The target is a halobacterial output domain-containing protein from Halobacteria, and the sequence used may be just one domain of it.

Target sequence: MNSQELASPTLTVVELIAEKEKVDPVELQPPLHSVVDTEALDRMIESMSGDGRVEFQYCDYQVTVFGSGEVKIARITNNQSSSLVG

Starting binder, a 92-residue helical miniprotein: PPEEDAREFIKFVKLLYMVSKNKRPFGRRLRKAVKAFIMLLREYTDDEEEIERLARKVAEKLRELVYVPDEEIDEALEELEEEVVEILRRLQ

Predicted structure:
Amino acid sequence: MNSQELASPTLTVVELIAEKEKVDPVELQPPLHSVVDTEALDRMIESMSGDGRVEFQYCDYQVTVFGSGEVKIARITNNQSSSLVG
Amino acid sequence: PPEEDAREFIKFVKLLYMVSKNKRPFGRRLRKAVKAFIMLLREYTDDEEEIERLARKVAEKLRELVYVPDEEIDEALEELEEEVVEILRRLQ
Repeated sequence: MNSQELASPTLTVVELIAEKEKVDPVELQPPLHSVVDTEALDRMIESMSGDGRVEFQYCDYQVTVFGSGEVKIARITNNQSSSLVG
Repeated sequence: PPEEDAREFIKFVKLLYMVSKNKRPFGRRLRKAVKAFIMLLREYTDDEEEIERLARKVAEKLRELVYVPDEEIDEALEELEEEVVEILRRLQ
């Protein structure tokens, strides 16, 4: 079942990280909702322009979610900035 | 195949549960689960009246999950999976 119509930023983040970690998405720990308000994340991304973005850290990844729905993740290193502005 | 499709649907419902802080946002996300089930039913039948009837039946079962204690959710999902398998098999 291709679920493009069912996708949301929250689901995309969890599925992408689970794929990288080679685990079932339902097994990720800690749960994403303990790190960010997942309902708020989805609503904000779905309402913003494609140029907007939200960034946070989860499961040792720097996560960037764009208003377009694109999600980029990068494994965190000790030298990585926690801010992408500037 | 009905068993694989039902399992995939239930994994999606469980994922909606797992990304939700509590039952209220989970309940709001169940609209996505009903939509997913309708999309699945369309793989098995073109009968719109039957799709609507079955979607309403499963939507009722999905909403009941909001009231299931967290420690019982996996058992409730297994029961729903069996029901979905039976539904899909009848459409074949």

The site runs from the target's M1 through helical residues including L6, T10, L11 and V26, with D24, H33, T38 and E39 alongside. All structures and outcomes here are computed predictions about the interface, not measurements. Each variant is compared with the template, the best design so far. Swaps always refer to the binder.

## Variant 1: L15I and V19T

Q: Binder L15 rests against target L11, P25 and V26. Binder V19 touches target T10 and L11, and its backbone hydrogen-bonds to T38. Do L15I and V19T sacrifice binding strength?

A: Yes, predicted strength falls sharply, and no reliable pose emerges. Isoleucine's different branching or threonine's polar hydroxyl could spoil a close, greasy fit.

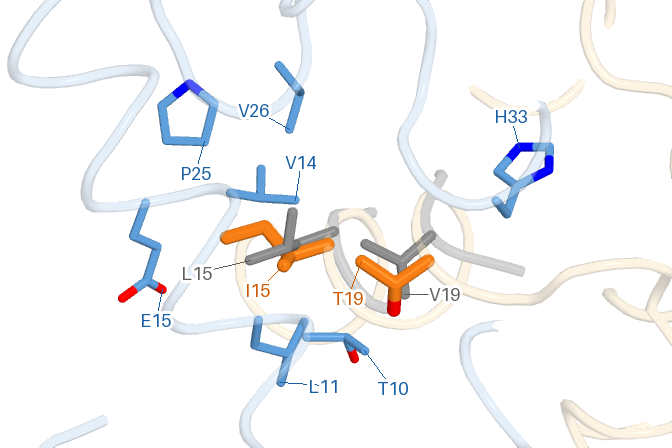
V19T and L15I near target T10, L11, P25 and V26, with old side chains gray, new ones orange and target residues blue. In every panel, a dashed line is a polar contact in that particular model; only those that persist from model to model count as bonds in the text.

## Variant 2: L15Y and K32Q

Q: Binder L15 meets target L11, P25 and V26, while binder K32 only grazes L6, A7 and S8. What are L15Y and K32Q likely to do to binding?

A: Likely diminish it greatly. The binder's placement becomes uncertain. Tyrosine may be too large for leucine's space, though the lost charge at 32 could also matter.

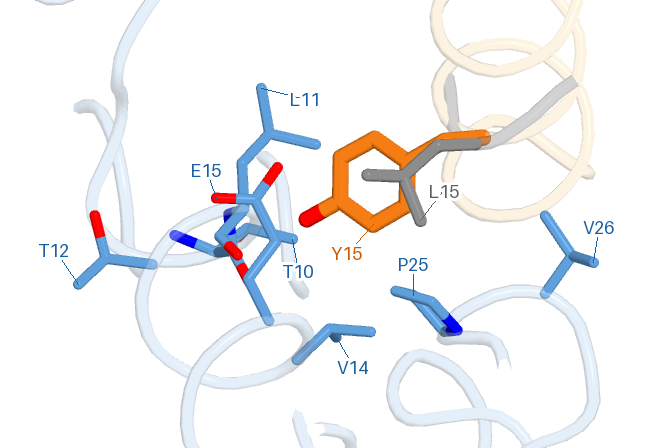
L15Y laid onto the earlier design's pose, near target L11, P25 and V26.

## Variant 3: F12M and L40V

Q: Binder F12 lies against target L6 and L11, and binder L40 against M1. Do F12M and L40V weaken or strengthen binding?

A: They weaken it greatly in the prediction, leaving no dependable pose. Both new residues are hydrophobic but smaller, and may leave gaps.

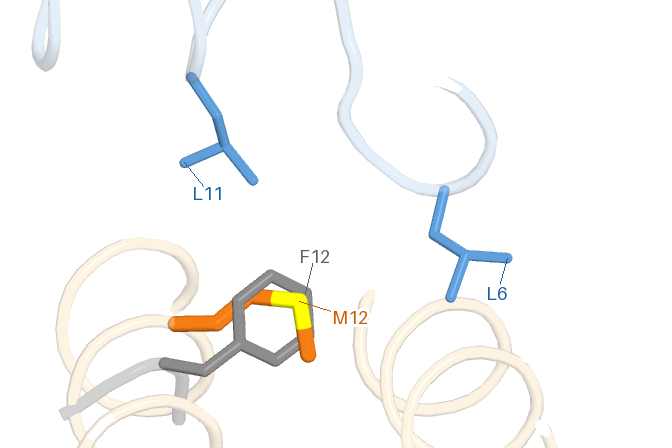
F12M beside target L6 and L11.

## Variant 4: E8K and L16R

Q: Binder E8 touches target M1 and hydrogen-bonds to its backbone. Binder L16 contacts target L11. After E8K and L16R, how well does this binder bind?

A: Probably far less well, with no clear docking position. Arginine puts a charge against greasy L11, a plausible cost, but the charge reversal at 8 may contribute.

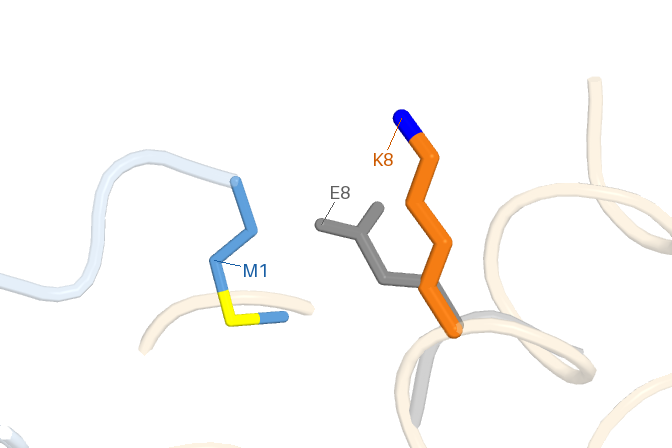
E8K laid onto the earlier design's pose, near target M1.

## Variant 5: K11R and A36L

Q: Binder K11 forms a salt bridge with target D24, and binder A36 sits against L6. Suppose we introduce K11R and A36L. What happens to binding?

A: Predicted binding decreases, and the pose is uncertain. Arginine keeps the positive charge, so leucine crowding target L6 seems the likelier cause, though neither swap is tested alone.

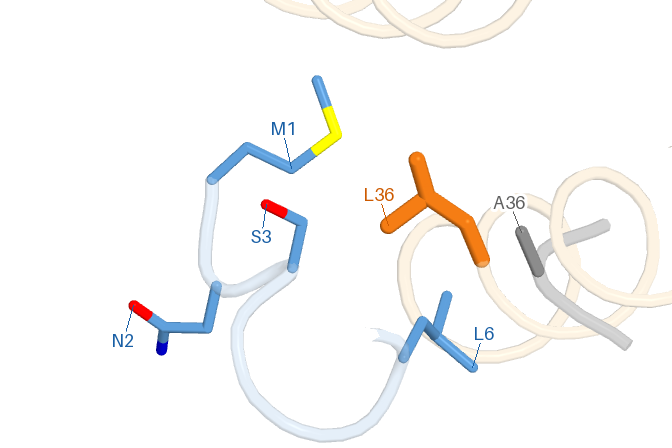
A36L near target M1, N2, S3 and L6.

## Variant 6: K14L and M39I

Q: Binder K14 leans on target V26, and binder M39 on L6. Do K14L and M39I sacrifice binding strength?

A: No, predicted strength improves, and this becomes the template. Both positions keep their partners, while binder E8 loses its contact with target M1. Leucine may suit the nonpolar V26 better than lysine, and isoleucine may sit more firmly than flexible methionine. The gain belongs to the pair.

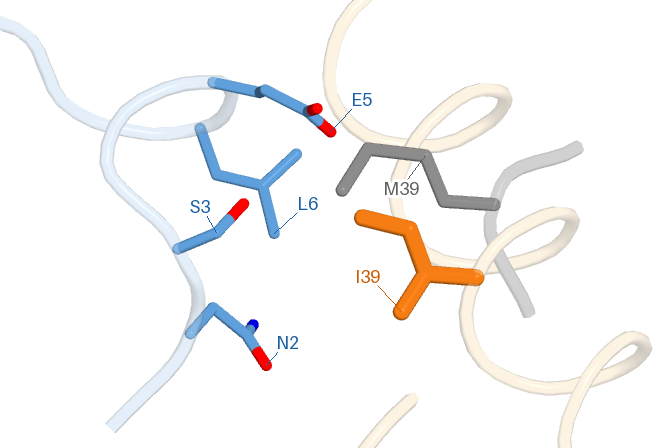
M39I near target E5 and L6.

## Variant 7: E8A and I73M

Q: In this template, neither binder E8 nor I73, on the fourth helix, holds a steady target contact. What are E8A and I73M likely to do to binding?

A: Likely nothing, so the template stays. Binder A8 brushes target M1, binder L40 gains contact with it, and M73 has no steady partner. The glutamate at 8 appears dispensable here.

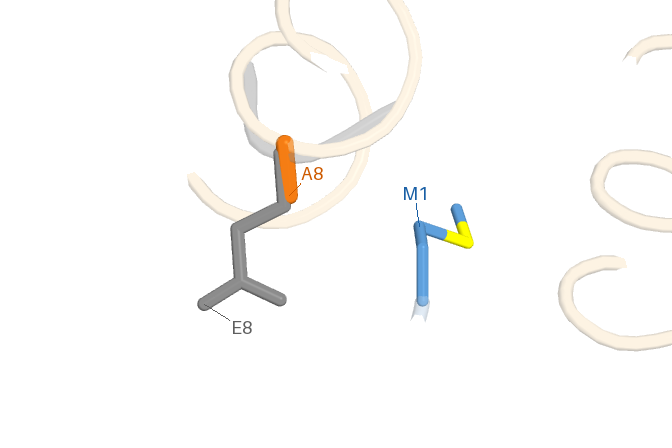
E8A beside target M1.

## Variant 8: K21R and R28L

Q: Binder K21, in a loop, touches target H33, and binder R28 forms a salt bridge with E39. Do K21R and R28L weaken or strengthen binding?

A: They are predicted to weaken it severely, and no trustworthy pose remains. Leucine cannot pair with target E39, which may explain the loss, though the bulkier arginine at 21 could share the blame.

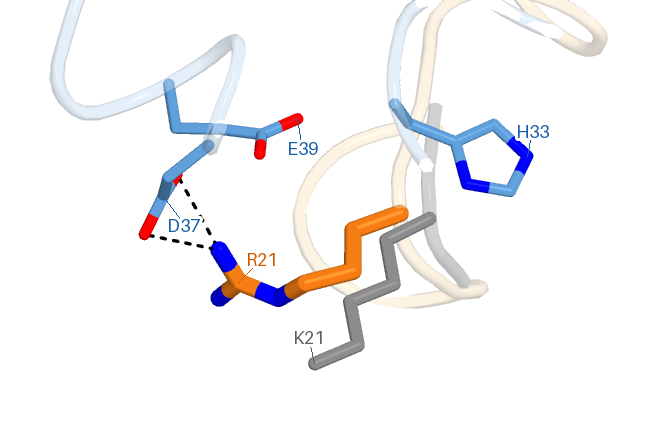
K21R near target H33, D37 and E39.

## Variant 9: F9A

Q: Binder F9, on the first helix, has no steady target contact. After F9A, how well does this binder bind?

A: Probably far less well, and its placement is unresolved. Target contacts do not explain this. The ring may support the binder's own fold, holding the binding helices in position.

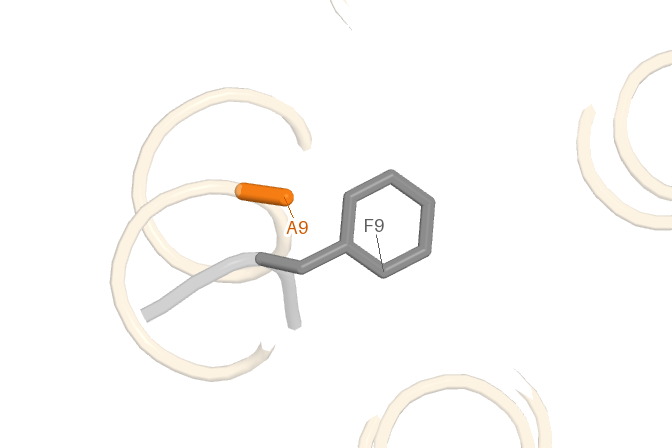
F9A, with no target residue close enough to draw.

## Variant 10: M18V and R28E

Q: Binder M18 touches target V26, and binder R28 pairs with E39. Suppose we introduce M18V and R28E. What happens to binding?

A: Predicted binding drops steeply, with no convincing pose. Glutamate would face a like charge in target E39, and valine may be too short to reach V26. Either could be responsible.

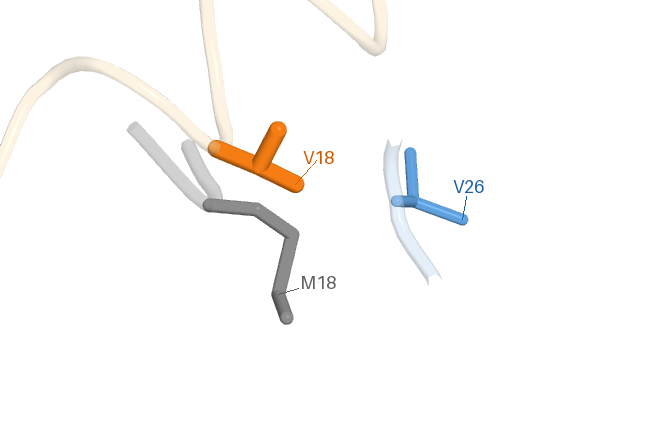
M18V beside target V26.

## Variant 11: K32M

Q: Binder K32 now rests on target L6 and hydrogen-bonds to the backbone of A7. Does K32M sacrifice binding strength?

A: Yes, predicted strength declines. Methionine touches target L6 and L11 but loses the hydrogen bond, and binder I39 slips off L6. The added greasy contact apparently cannot replace lysine's polar tip.

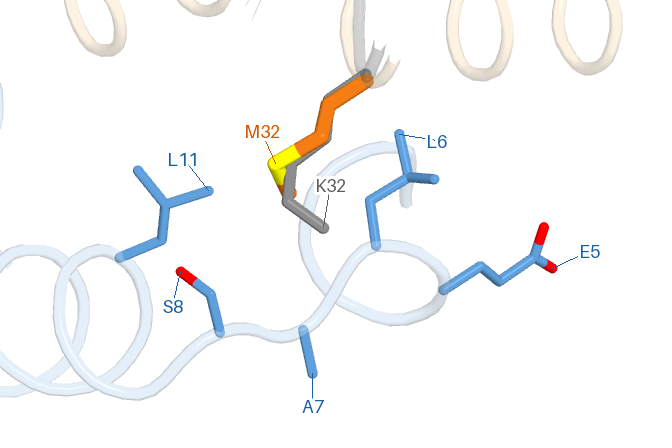
K32M near target L6, A7 and L11.

## Variant 12: L14V and I39Y

Q: Binder L14 contacts target V26, and binder I39 sits by L6. What are L14V and I39Y likely to do to binding?

A: Likely diminish it greatly, with no settled pose. Valine shortens the reach toward V26, while tyrosine may crowd L6. Their effects cannot be separated.

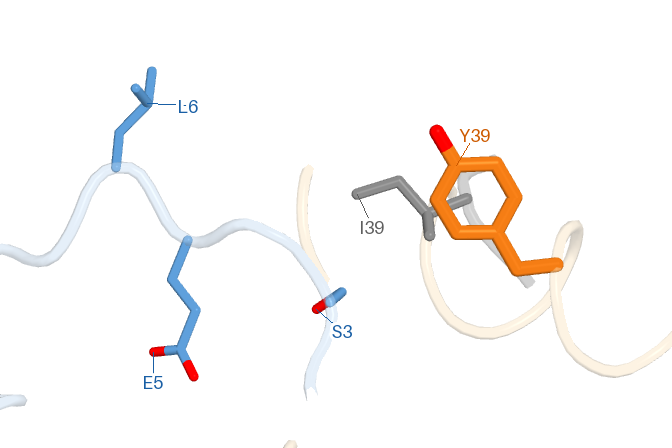
I39Y near target S3, E5 and L6.

## Variant 13: L15D

Q: Binder L15 nestles among target L11, P25 and V26. Does L15D weaken or strengthen binding?

A: It weakens predicted binding drastically, and the complex has no reliable arrangement. Burying aspartate among nonpolar groups, near the target's acidic E15, is probably costly. Together with the isoleucine and tyrosine variants, this suggests that position 15 needs both leucine's greasiness and its shape.

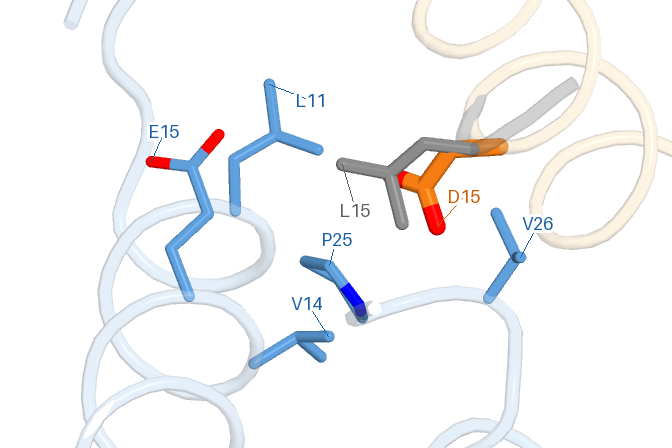
L15D laid onto the earlier design's pose, near target L11, E15, P25 and V26.

## Variant 14: M18K

Q: Binder M18 lies against target V26. After M18K, how well does this binder bind?

A: Probably better than before, and the swap joins the template. Lysine still touches V26 and forms no new salt bridge, so contacts alone do not explain the gain. Its long carbon chain may stand in for methionine while its charge suits an acidic target.

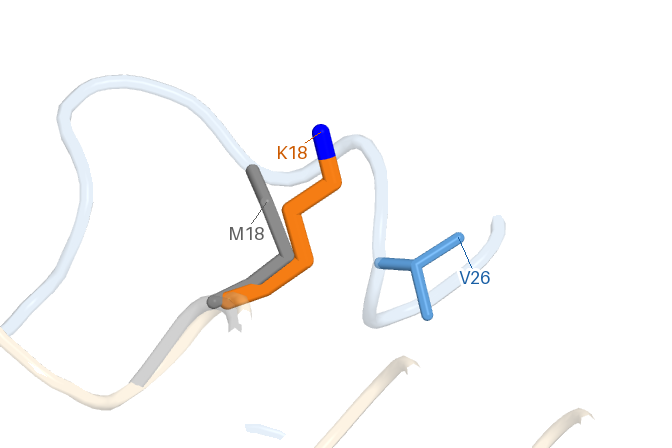
M18K beside target V26.

## Variant 15: F9A and N22D

Q: Binder F9 now touches target M1, while binder N22, in a loop, has no steady partner. Suppose we introduce F9A and N22D. What happens to binding?

A: Predicted binding falls heavily, and the pose is in doubt. F9A alone caused a similar loss earlier, so this says little about N22D.

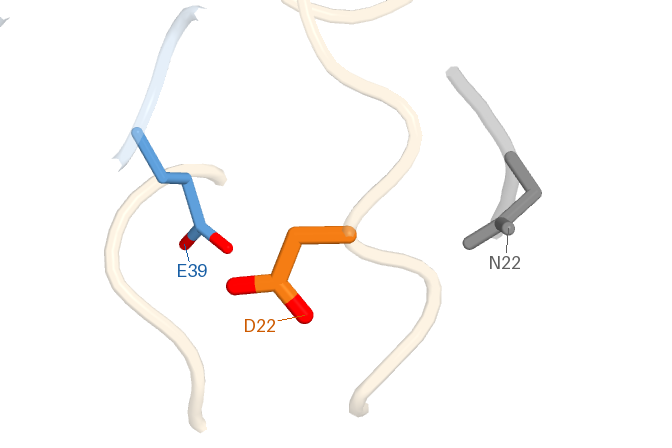
N22D laid onto the earlier design's pose, near target E39.

## Variant 16: N22D and R31P

Q: Neither binder N22 nor R31, on the second helix, steadily touches the target. Do N22D and R31P sacrifice binding strength?

A: No, predicted strength improves, and both enter the template. Neither new residue gains a steady contact, but binder K32 settles against target L6 and gives up its hydrogen bond to A7. Proline may reshape the helix, or aspartate may steady the loop before it. The cause remains unclear.

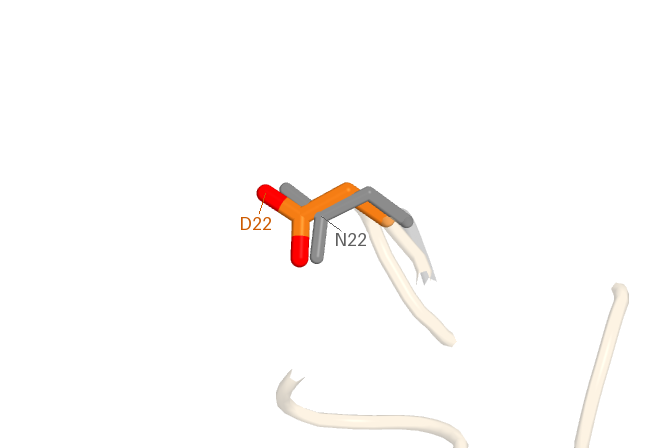
N22D, with no target residue close enough to draw.

## Variant 17: L14I

Q: Binder L14 rests against target V26. What is L14I likely to do to binding?

A: Likely diminish it greatly. Isoleucine still touches V26, but binder L15 loses that contact, and binder K32 leaves target L6 and regains its bond to A7. Branching next to the backbone, which the earlier valine shares, may shift how this helix sits.

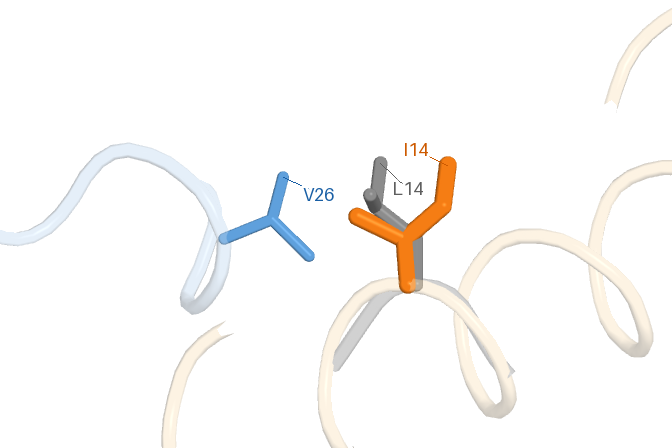
L14I beside target V26.

## Variant 18: F12A

Q: Binder F12 spans target L6 and L11. Does F12A weaken or strengthen binding?

A: It weakens predicted binding greatly. Alanine touches target S3 and L6 but misses L11. The binder's K11 loses its salt bridge to target D24, its V19 leaves T10, and its K32 loses a hydrogen bond to the L6 backbone. New links from binder R29 to target T10 and binder K32 to target E46 do not compensate. The ring probably seats the whole interface.

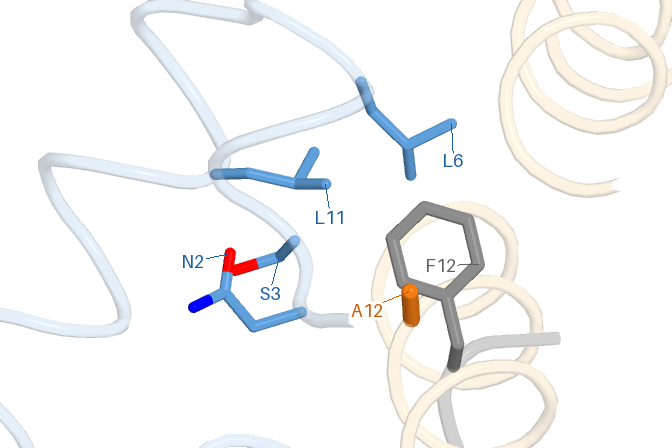
F12A near target S3, L6 and L11.

## Variant 19: E8I and V19F

Q: Binder E8 again touches and hydrogen-bonds to target M1. Binder V19 meets target T10 and L11, with its backbone bonded to T38. After E8I and V19F, how well does this binder bind?

A: Probably far less well, with no credible pose. Position 8 tolerated alanine in an earlier template, so an oversized ring at 19 is the likelier cause, though this is not isolated.

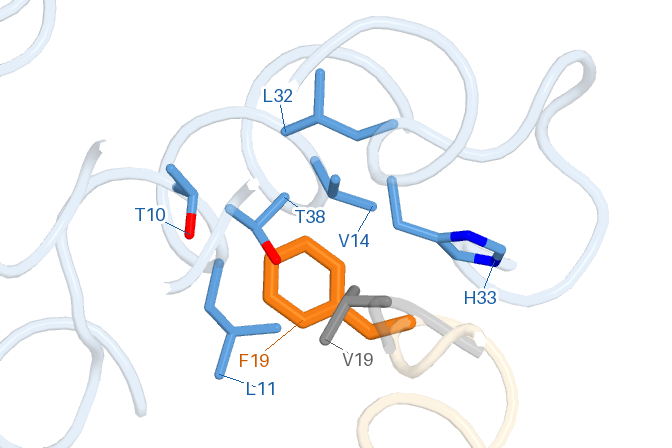
V19F near target T10, L11, H33 and T38.

## The resulting design

The best design is variant 16, carrying K14L, M18K, N22D, R31P and M39I. It is predicted to bind far better than the start, with a confidently modelled interface.

Final sequence: PPEEDAREFIKFVLLLYKVSKDKRPFGRRLPKAVKAFIILLREYTDDEEEIERLARKVAEKLRELVYVPDEEIDEALEELEEEVVEILRRLQ

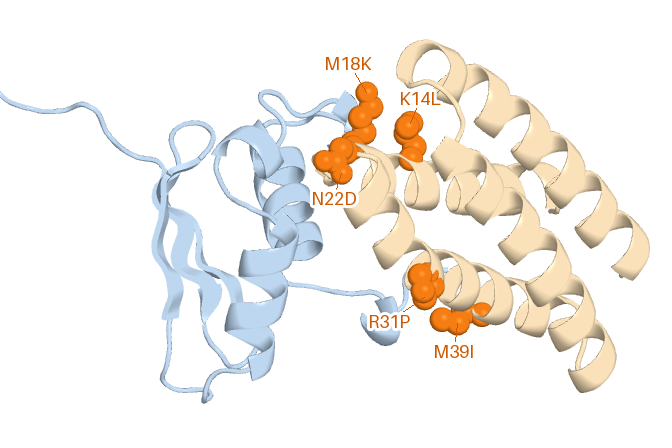
The whole final complex, with the target pale blue, the binder pale orange and side chains that differ from the start as orange spheres.

## What this target wants

The predictions favor a closely fitted hydrophobic center over target L6, L11, P25 and V26. On the binder, that means an aromatic ring at 12 and leucine at 14 and 15. Paired swaps suggest, less firmly, leucine at 16, valine at 19, alanine at 36 and isoleucine at 39.

Around that center, the favored design uses long, positive side chains. Binder K11 and R28 pair with target D24 and E39, binder K18 lies along V26, and binder K32 offers L6 both a carbon chain and a backbone hydrogen bond. Binder F9 matters despite little direct contact, and D22 and P31 are favored as a pair.

The predictions argue against charge at 15, branching next to the backbone at 14, methionine at 32, and trimming F9 or F12 to alanine. Extra bulk at 15, 19, 36 or 39 and loss of the positive charge at 28 also look risky, though each was tried only alongside another swap.